# Fitting a minibinder to the helices of a hemerythrin

A helical surface that mixes charged, aliphatic and aromatic side chains poses a double problem. A binder has to cover the nonpolar groups while leaving each nearby charge with water or a suitable partner. Here the surface belonged to a hemerythrin from Burkholderiales, and the binder was a helical miniprotein of 72 residues. Every structure was computed, and every verdict on binding came from a prediction of the interface rather than a measurement.

Target sequence: MTAPATTGQIHWADTFLLGHEEMDDVHHEFVTLLGQLQGAPQAELAARLDALAVHTRTHFEMENKWMLETDFPPRDCHIDEHAAVLKSIDEVRARVALDDYADVASLAAALADWFPGHADYLDSALAQWMCKRRFGGKPVVVRRGLDLS

Starting binder: SREKEFKKLVKKLEEKGVDEDIIEEFEERFEELEDAMEEVANDNSVTARIERAIIKRKMFEILDEMQNLLNQ

The predicted pose of the binder on its target:
């Protein structure tokens, strides 16, 4: 059992890669902006939160478009989660607009805890779906089903 | 409700004759999510709202897995 170093900032790592170039690019930017928000002094919080919020909206709109255009079967729950996350971000932005920064660090930590799971399950399924349609069902190298231990 | 749908799917898997160990694994996973949800139910923080969204997504993944198994 190992305690990680306490940096307080999320960092991009290759474990975030899903294998869909455009999605990996927007995820990289999301993680970058989130880390910048976590490290920002109070004077920069409003600008950093705005940058994160704008990128997140664009990011979710692009994924939502892909899901709708391709009739991705689990799209409804995925899109609803995007909307709920944006709403939470906007609630904190509304407080910041009134010079109340109390929830900014909590929001950033919550998004850092939330994003890997969202990416690994929901966006991974979307990435696989998009790649399958692009390659026409190309065979994937898999371990044989006879990997009996 | 997700709990109601989970119980409905367990009954359907049992009626189909699915291996008891497979059904028990679904029940254990879903119960863990219910426990996690209870732990954050009274927390009104931004963090708790996002955690509840994560838990809800994982519960939906379990229901989808069960449905896929029924559709075989």
């Amino acid at each position: 059992m190992t305690a990680p170093a306490t940096t307080g900032q999320i960092h991009w790592a290759d474990t975030f890669l899903l294998g869909h170039e455009e999605m990996d690019d927007v995820h990289h930017e999301f993680v970058t902006l989130l880390g910048q928000l976590q490290g920002a002094p109070q004077a920069e919080l409003a600008a950093r939160l705005d940058a994160l919020a704008v990128h997140t909206r664009t990011h979710f709109e692009m994924e939502n478009k892909w899901m709708l255009e391709t009739d991705f079967p689990p799209r409804d729950c995925h899109i609803d989660e995007h909307a709920a996350v944006l709403k939470s971000i906007d609630e904190v932005r509304a407080r910041v607009a009134l010079d109340d920064y109390a929830d900014v660090a909590s929001l950033a930590a919550a998004l850092a805890d939330w994003f890997p799971g969202h990416a690994d399950y929901l966006d991974s399924a979307l990435a696989q779906w998009m790649c399958k349609r692009r390659f026409g069902g190309k065979p994937v190298v898999v371990r044989r089903g006879l990997d009996l231990s | 409700s997700r709990e109601k749908e989970f119980k409905k799917l367990v009954k359907k898997l049992e009626e189909k004759g699915v291996d008891e160990d497979i059904i028990e694994e679904f029940e254990e996973r879903f119960e863990e999510l219910e426990d996690a949800m209870e732990e954050v139910a009274n927390d009104n923080s931004v963090t708790a709202r996002i955690e509840r969204a994560i838990i809800k997504r994982k519960m939906f993944e379990i229901l989808d897995e069960m449905q896929n198994l029924l559709n075989q």

The starting binder had no reliable modelled placement on the target. It served as the first running best, and a script made each new design by swapping residues in whichever binder held that place.

## Along binder helices 2 and 3

For the F60L variant, the predicted strength of binding persisted, and the swap was not kept. Leu60, on helix 3, rested against target Cys77, but that small nonpolar contact brought no evident gain.

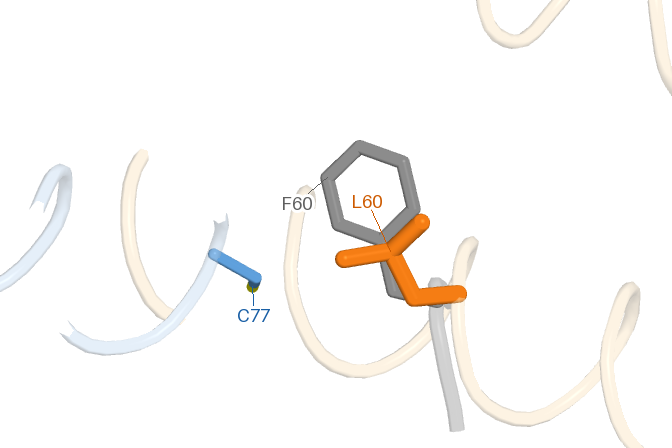
F60L beside target Cys77, with the old side chain in gray, the new one in orange and target residues in blue. Here and below, any dashes link polar atoms that lie close in one sampled model; the description keeps to bonds found in a majority of the models.

Swapped into the running best, E34Q and T47A together did not appreciably alter predicted binding, and neither was retained. Gln34, on helix 2, found no lasting partner, while Ala47, on helix 3, only grazed target Ala110.

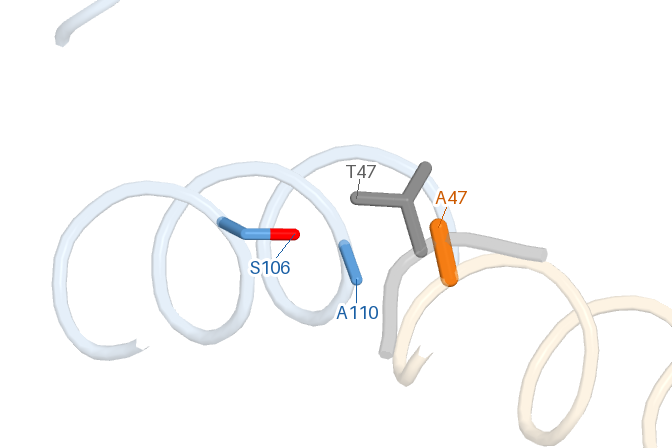
T47A with target Ser106 and Ala110.

V46I left predicted binding essentially unchanged and was dropped. It added a carbon to a branched side chain on helix 3, and the binder's placement stayed uncertain.

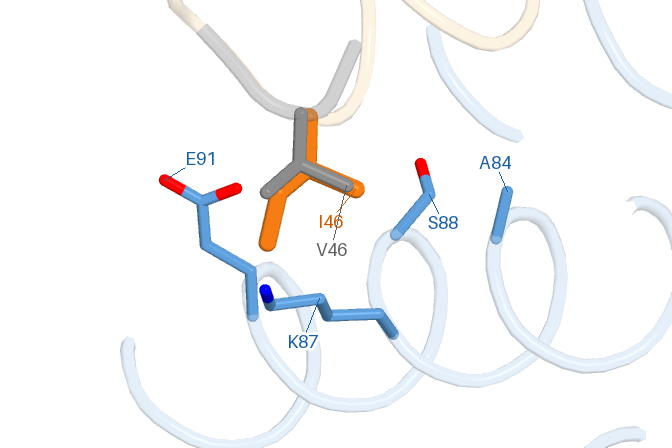
V46I near target Ala84, Lys87, Ser88 and Glu91, with the old binder superposed on the new pose.

With F60Q, the binder was expected to bind about as tightly, so the starting sequence stayed. The polar Gln60 made no consistent contact with the target, yet fared much as leucine had.

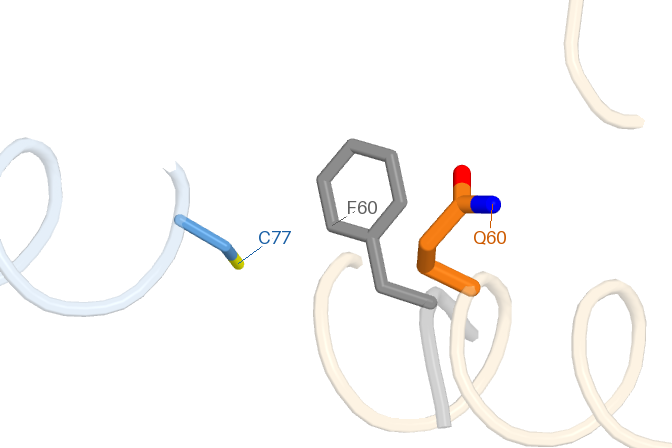
F60Q with target Cys77.

For the R57K and E61D variant, the predicted strength of binding shrank, and the pair was discarded. Both helix 3 swaps preserved charge while shortening the side chain. Neither model placed the binder reliably, so contacts could not explain the decline.

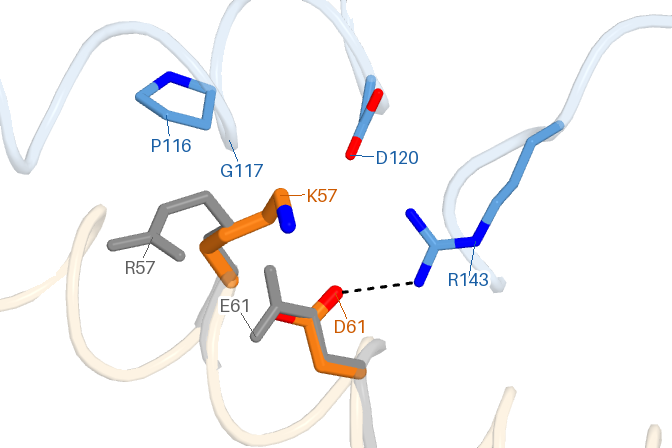
R57K and E61D with target Pro116, Gly117, Asp120 and Arg143, the old binder overlaid on the new pose.

Introduced into the running best, E38A made little difference to modelled binding and was set aside. It removed a carboxylate from helix 2, leaving an alanine with no regular target partner.

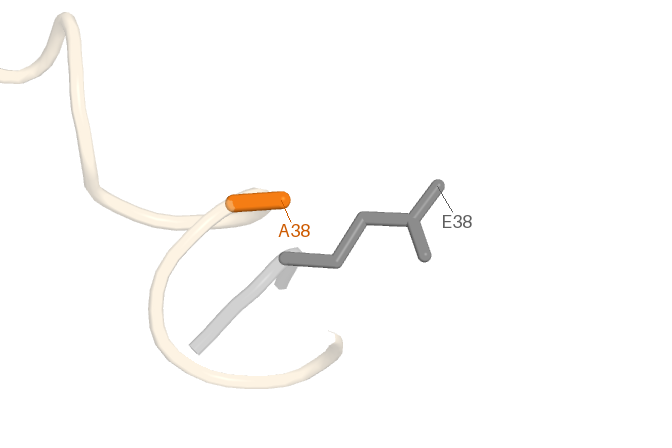
E38A, with no target residue near enough to draw.

F26H left computed binding about where it was and was not adopted. A more polar ring on helix 2 still gave no trustworthy arrangement of the complex.

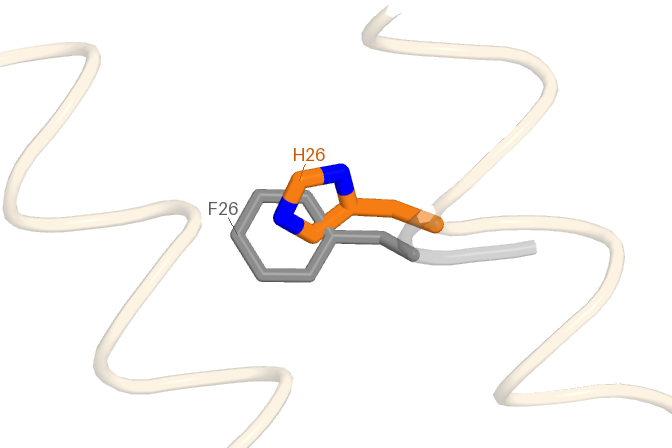
F26H, with no target residue in drawing range.

## The C-terminal half of binder helix 3

With E61R, the binder was expected to bind far more tightly, and this design became the running best. The complex now had a defined pose, with Arg61 lying against target Tyr121. Nearby, binder Arg57 formed a salt bridge with target Glu81, and binder Asp64 hydrogen-bonded to Tyr121. Arginine's long chain and flat, cationic tip suit an aromatic ring, which may explain the gain. Removing a negative charge from a helix facing acidic target residues may also have helped.

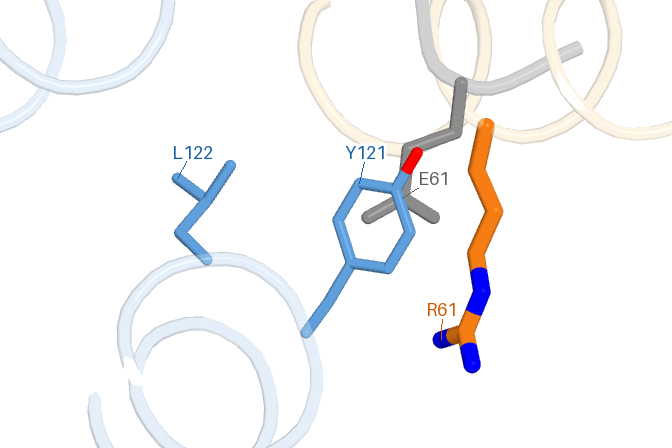
E61R with target Tyr121 and Leu122.

For the R57S variant, the predicted strength of binding fell sharply, and the swap was rejected. Arg57 had nestled against target Glu81, Gly117, Tyr121 and Leu122, whereas serine merely brushed Glu81 and could form no salt bridge. The bond from binder Asp64 to Tyr121 also disappeared, and binder Val46 shifted from target Glu91 to Leu107. Position 57 seemed to need both reach and positive charge to hold the helix in place.

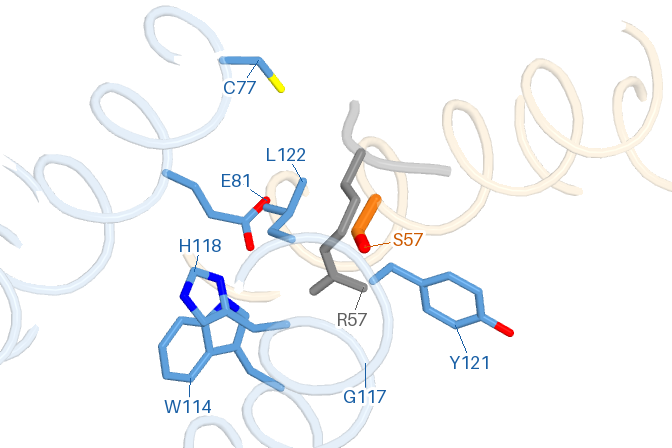
R57S among target Cys77, Glu81, Trp114, Gly117, His118, Tyr121 and Leu122.

Swapped into the running best, R57E and R61M severely impaired predicted binding, so both arginines stayed. Glu57 still touched target Leu122 but put a negative charge beside Glu81, where the salt bridge had been. Met61 lay against Tyr121 as arginine had, though binder Asp64 again lost its hydrogen bond. Repulsion at position 57 was a plausible cause, but methionine's share could not be separated out.

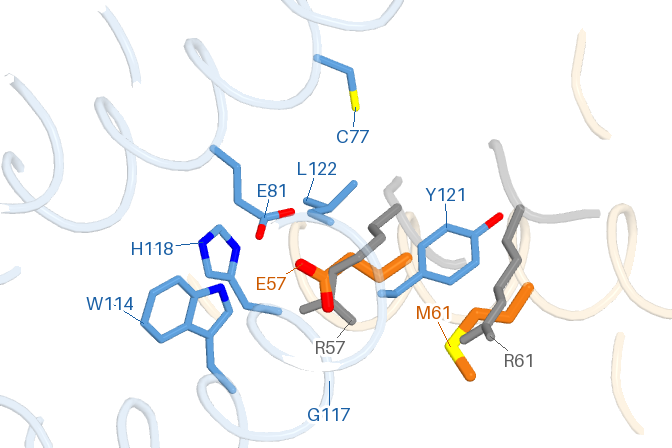
R57E and R61M with target Cys77, Glu81, Trp114, Gly117, His118, Tyr121 and Leu122.

## The N-terminal half of binder helix 3

V46A and I54K together strengthened predicted binding, and both entered the running best. Ala46 gave up valine's contacts with target Glu91 and Val92 but still sat against Ser88 and kept its backbone hydrogen bond to that residue. Lys54 covered target Trp114 as isoleucine had and added a salt bridge to Asp113. Lysine can do both because its charge sits at the end of a hydrocarbon chain. Binder Arg57 also gained contact with target His118 and a hydrogen bond to the Trp114 backbone. The new charge pair was an attractive explanation, but neither swap was tested alone.

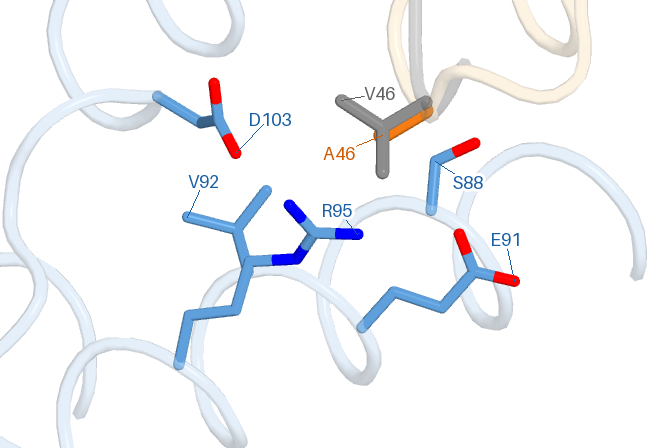
V46A with target Ser88, Glu91, Val92, Arg95 and Asp103.

With R49Q and K54R, the binder was expected to bind far less tightly, and neither swap was carried forward. Arg49 had touched target Ala84 and Lys87, hydrogen-bonded to Ser88 and formed a salt bridge with Glu91. Gln49 avoided the like charge of Lys87 but kept only contact with that residue and a hydrogen bond to Glu91. Arg54 stayed on target Trp114 yet, although still positive, lost the bridge to Asp113.

Elsewhere, binder Ala46 loosened from target Ser88, Ile50 reached target Val85, and Glu51 moved away from the like charge of Asp113. The lost salt bridges probably outweighed any relief from repulsion, though the blame could not be divided between the swaps.

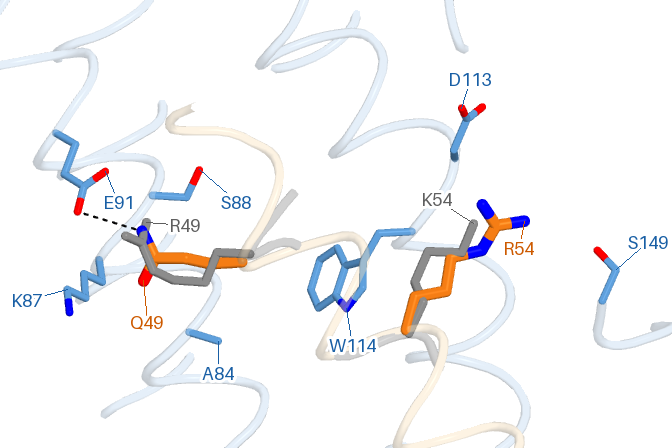
R49Q and K54R with target Ala84, Lys87, Ser88, Glu91, Asp113, Trp114 and Ser149.

## Across binder helices 3 and 1

For the T47A variant, now made alone in the running best, the predicted strength of binding held roughly steady, and threonine stayed. Thr47 had touched target Ser106 and Ala110, while alanine kept only Ser106. Binder Ile50 picked up target Val85, perhaps offsetting the loss.

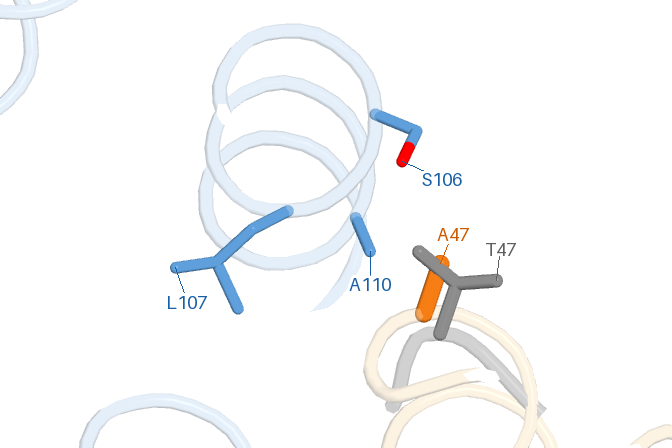
T47A with target Ser106, Leu107 and Ala110.

Placed in the running best, F60H did not noticeably alter computed binding and was not kept. Phe60 had leaned on target Cys77 and Tyr121, and the smaller histidine ring retained just Cys77. The contact between Phe60 and Tyr121 therefore appeared dispensable.

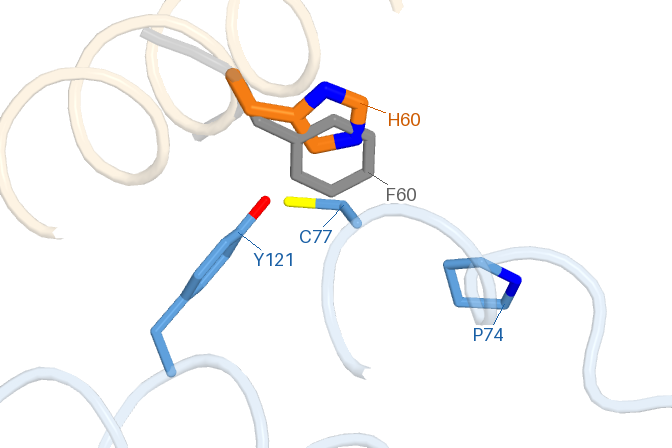
F60H with target Pro74, Cys77 and Tyr121.

E5R left predicted binding much the same and was passed over. Neither side chain at this helix 1 position engaged the target consistently. Binder Arg57 lost its hydrogen bond to the target Trp114 backbone, at no clear cost. Unlike the same charge reversal at position 61, this one had no partner to act on.

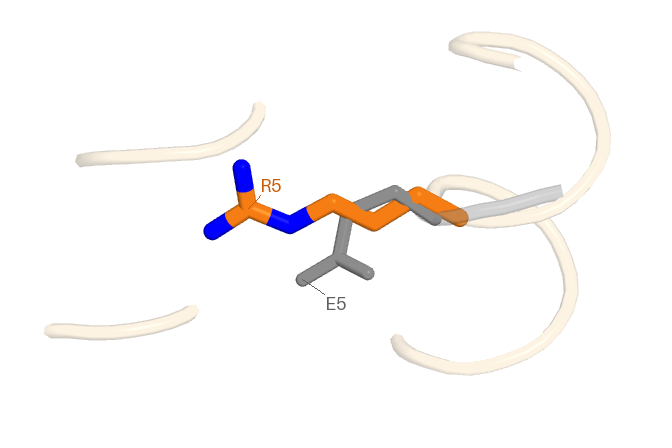
E5R, with no target residue close enough to show.

With K12L, the binder was expected to bind about as tightly, and the running best stood. Leucine, like the lysine it replaced on helix 1, had no stable contact with the target.

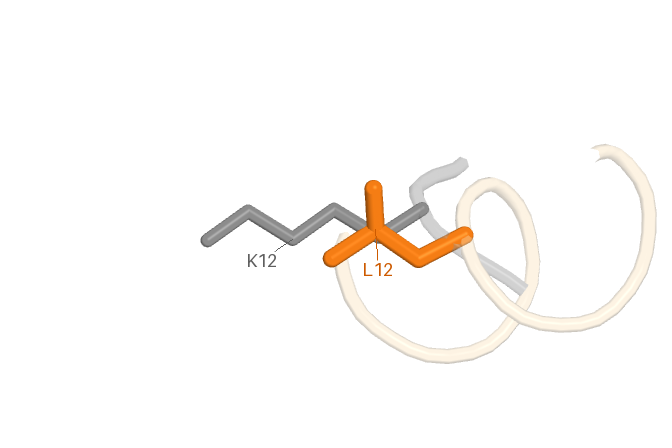
K12L, with no target residue near enough to appear.

For the variant combining K12L and T47A, the predicted strength of binding was again maintained, and the pair was not taken up. Leu12 remained unengaged, and Ala47 touched target Ser106 but lost Ala110. Swaps that were neutral separately stayed neutral together.

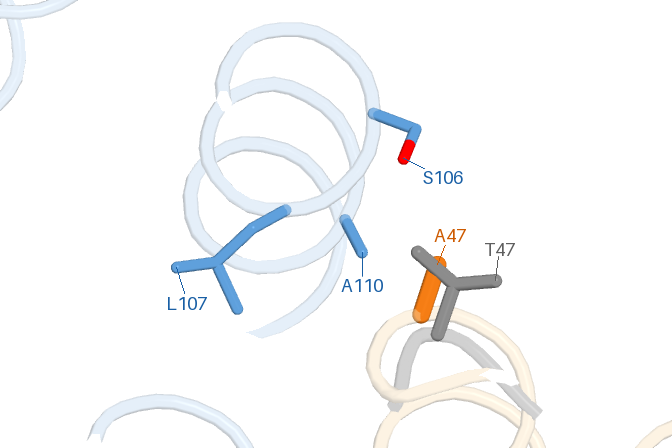
T47A, from the design that also carried K12L, with target Ser106, Leu107 and Ala110.

## The interface as a whole

The best design overall carried E61R, V46A and I54K. It was predicted to bind far better than the starting binder, through a confidently modelled interface on helix 3.

Final binder: SREKEFKKLVKKLEEKGVDEDIIEEFEERFEELEDAMEEVANDNSATARIERAKIKRKMFRILDEMQNLLNQ

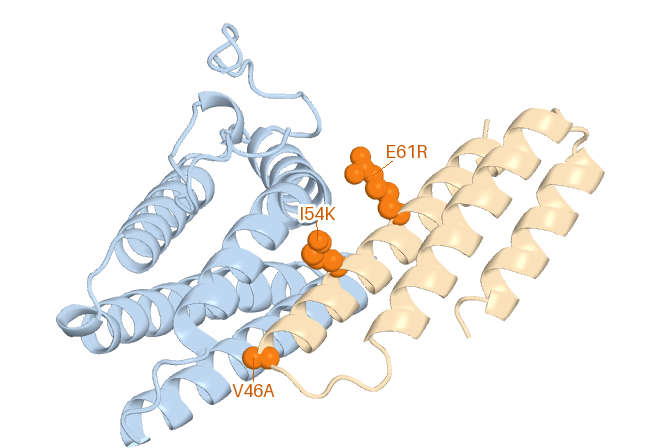
The whole final complex, with the target in pale blue, the binder in pale orange and the side chains that differ from the start as orange spheres.

The predictions favored a helix presenting long, positive side chains that also cover nonpolar surface. The clearest cases were binder Arg61 against target Tyr121 and binder Arg57 paired with target Glu81 beside Gly117, His118, Tyr121 and Leu122. Binder Arg49 bridging to target Glu91, and binder Lys54 lying across Trp114 to reach Asp113, were supported only by paired swaps, as was the small Ala46 against target Ser88.

Binder Ile50 supplied a hydrophobic center against target Ala110, Leu111 and Trp114, and binder Asp64 hydrogen-bonded to Tyr121, though neither was varied. Binder positions 47 and 60 tolerated smaller side chains, and the helix 1 swaps offered nothing. The models argued against a short or acidic residue at 57, an acid at 61, and giving up the salt bridges at 49 and 54 together. They favored positive charge where its reach and shape matched a particular partner on the target.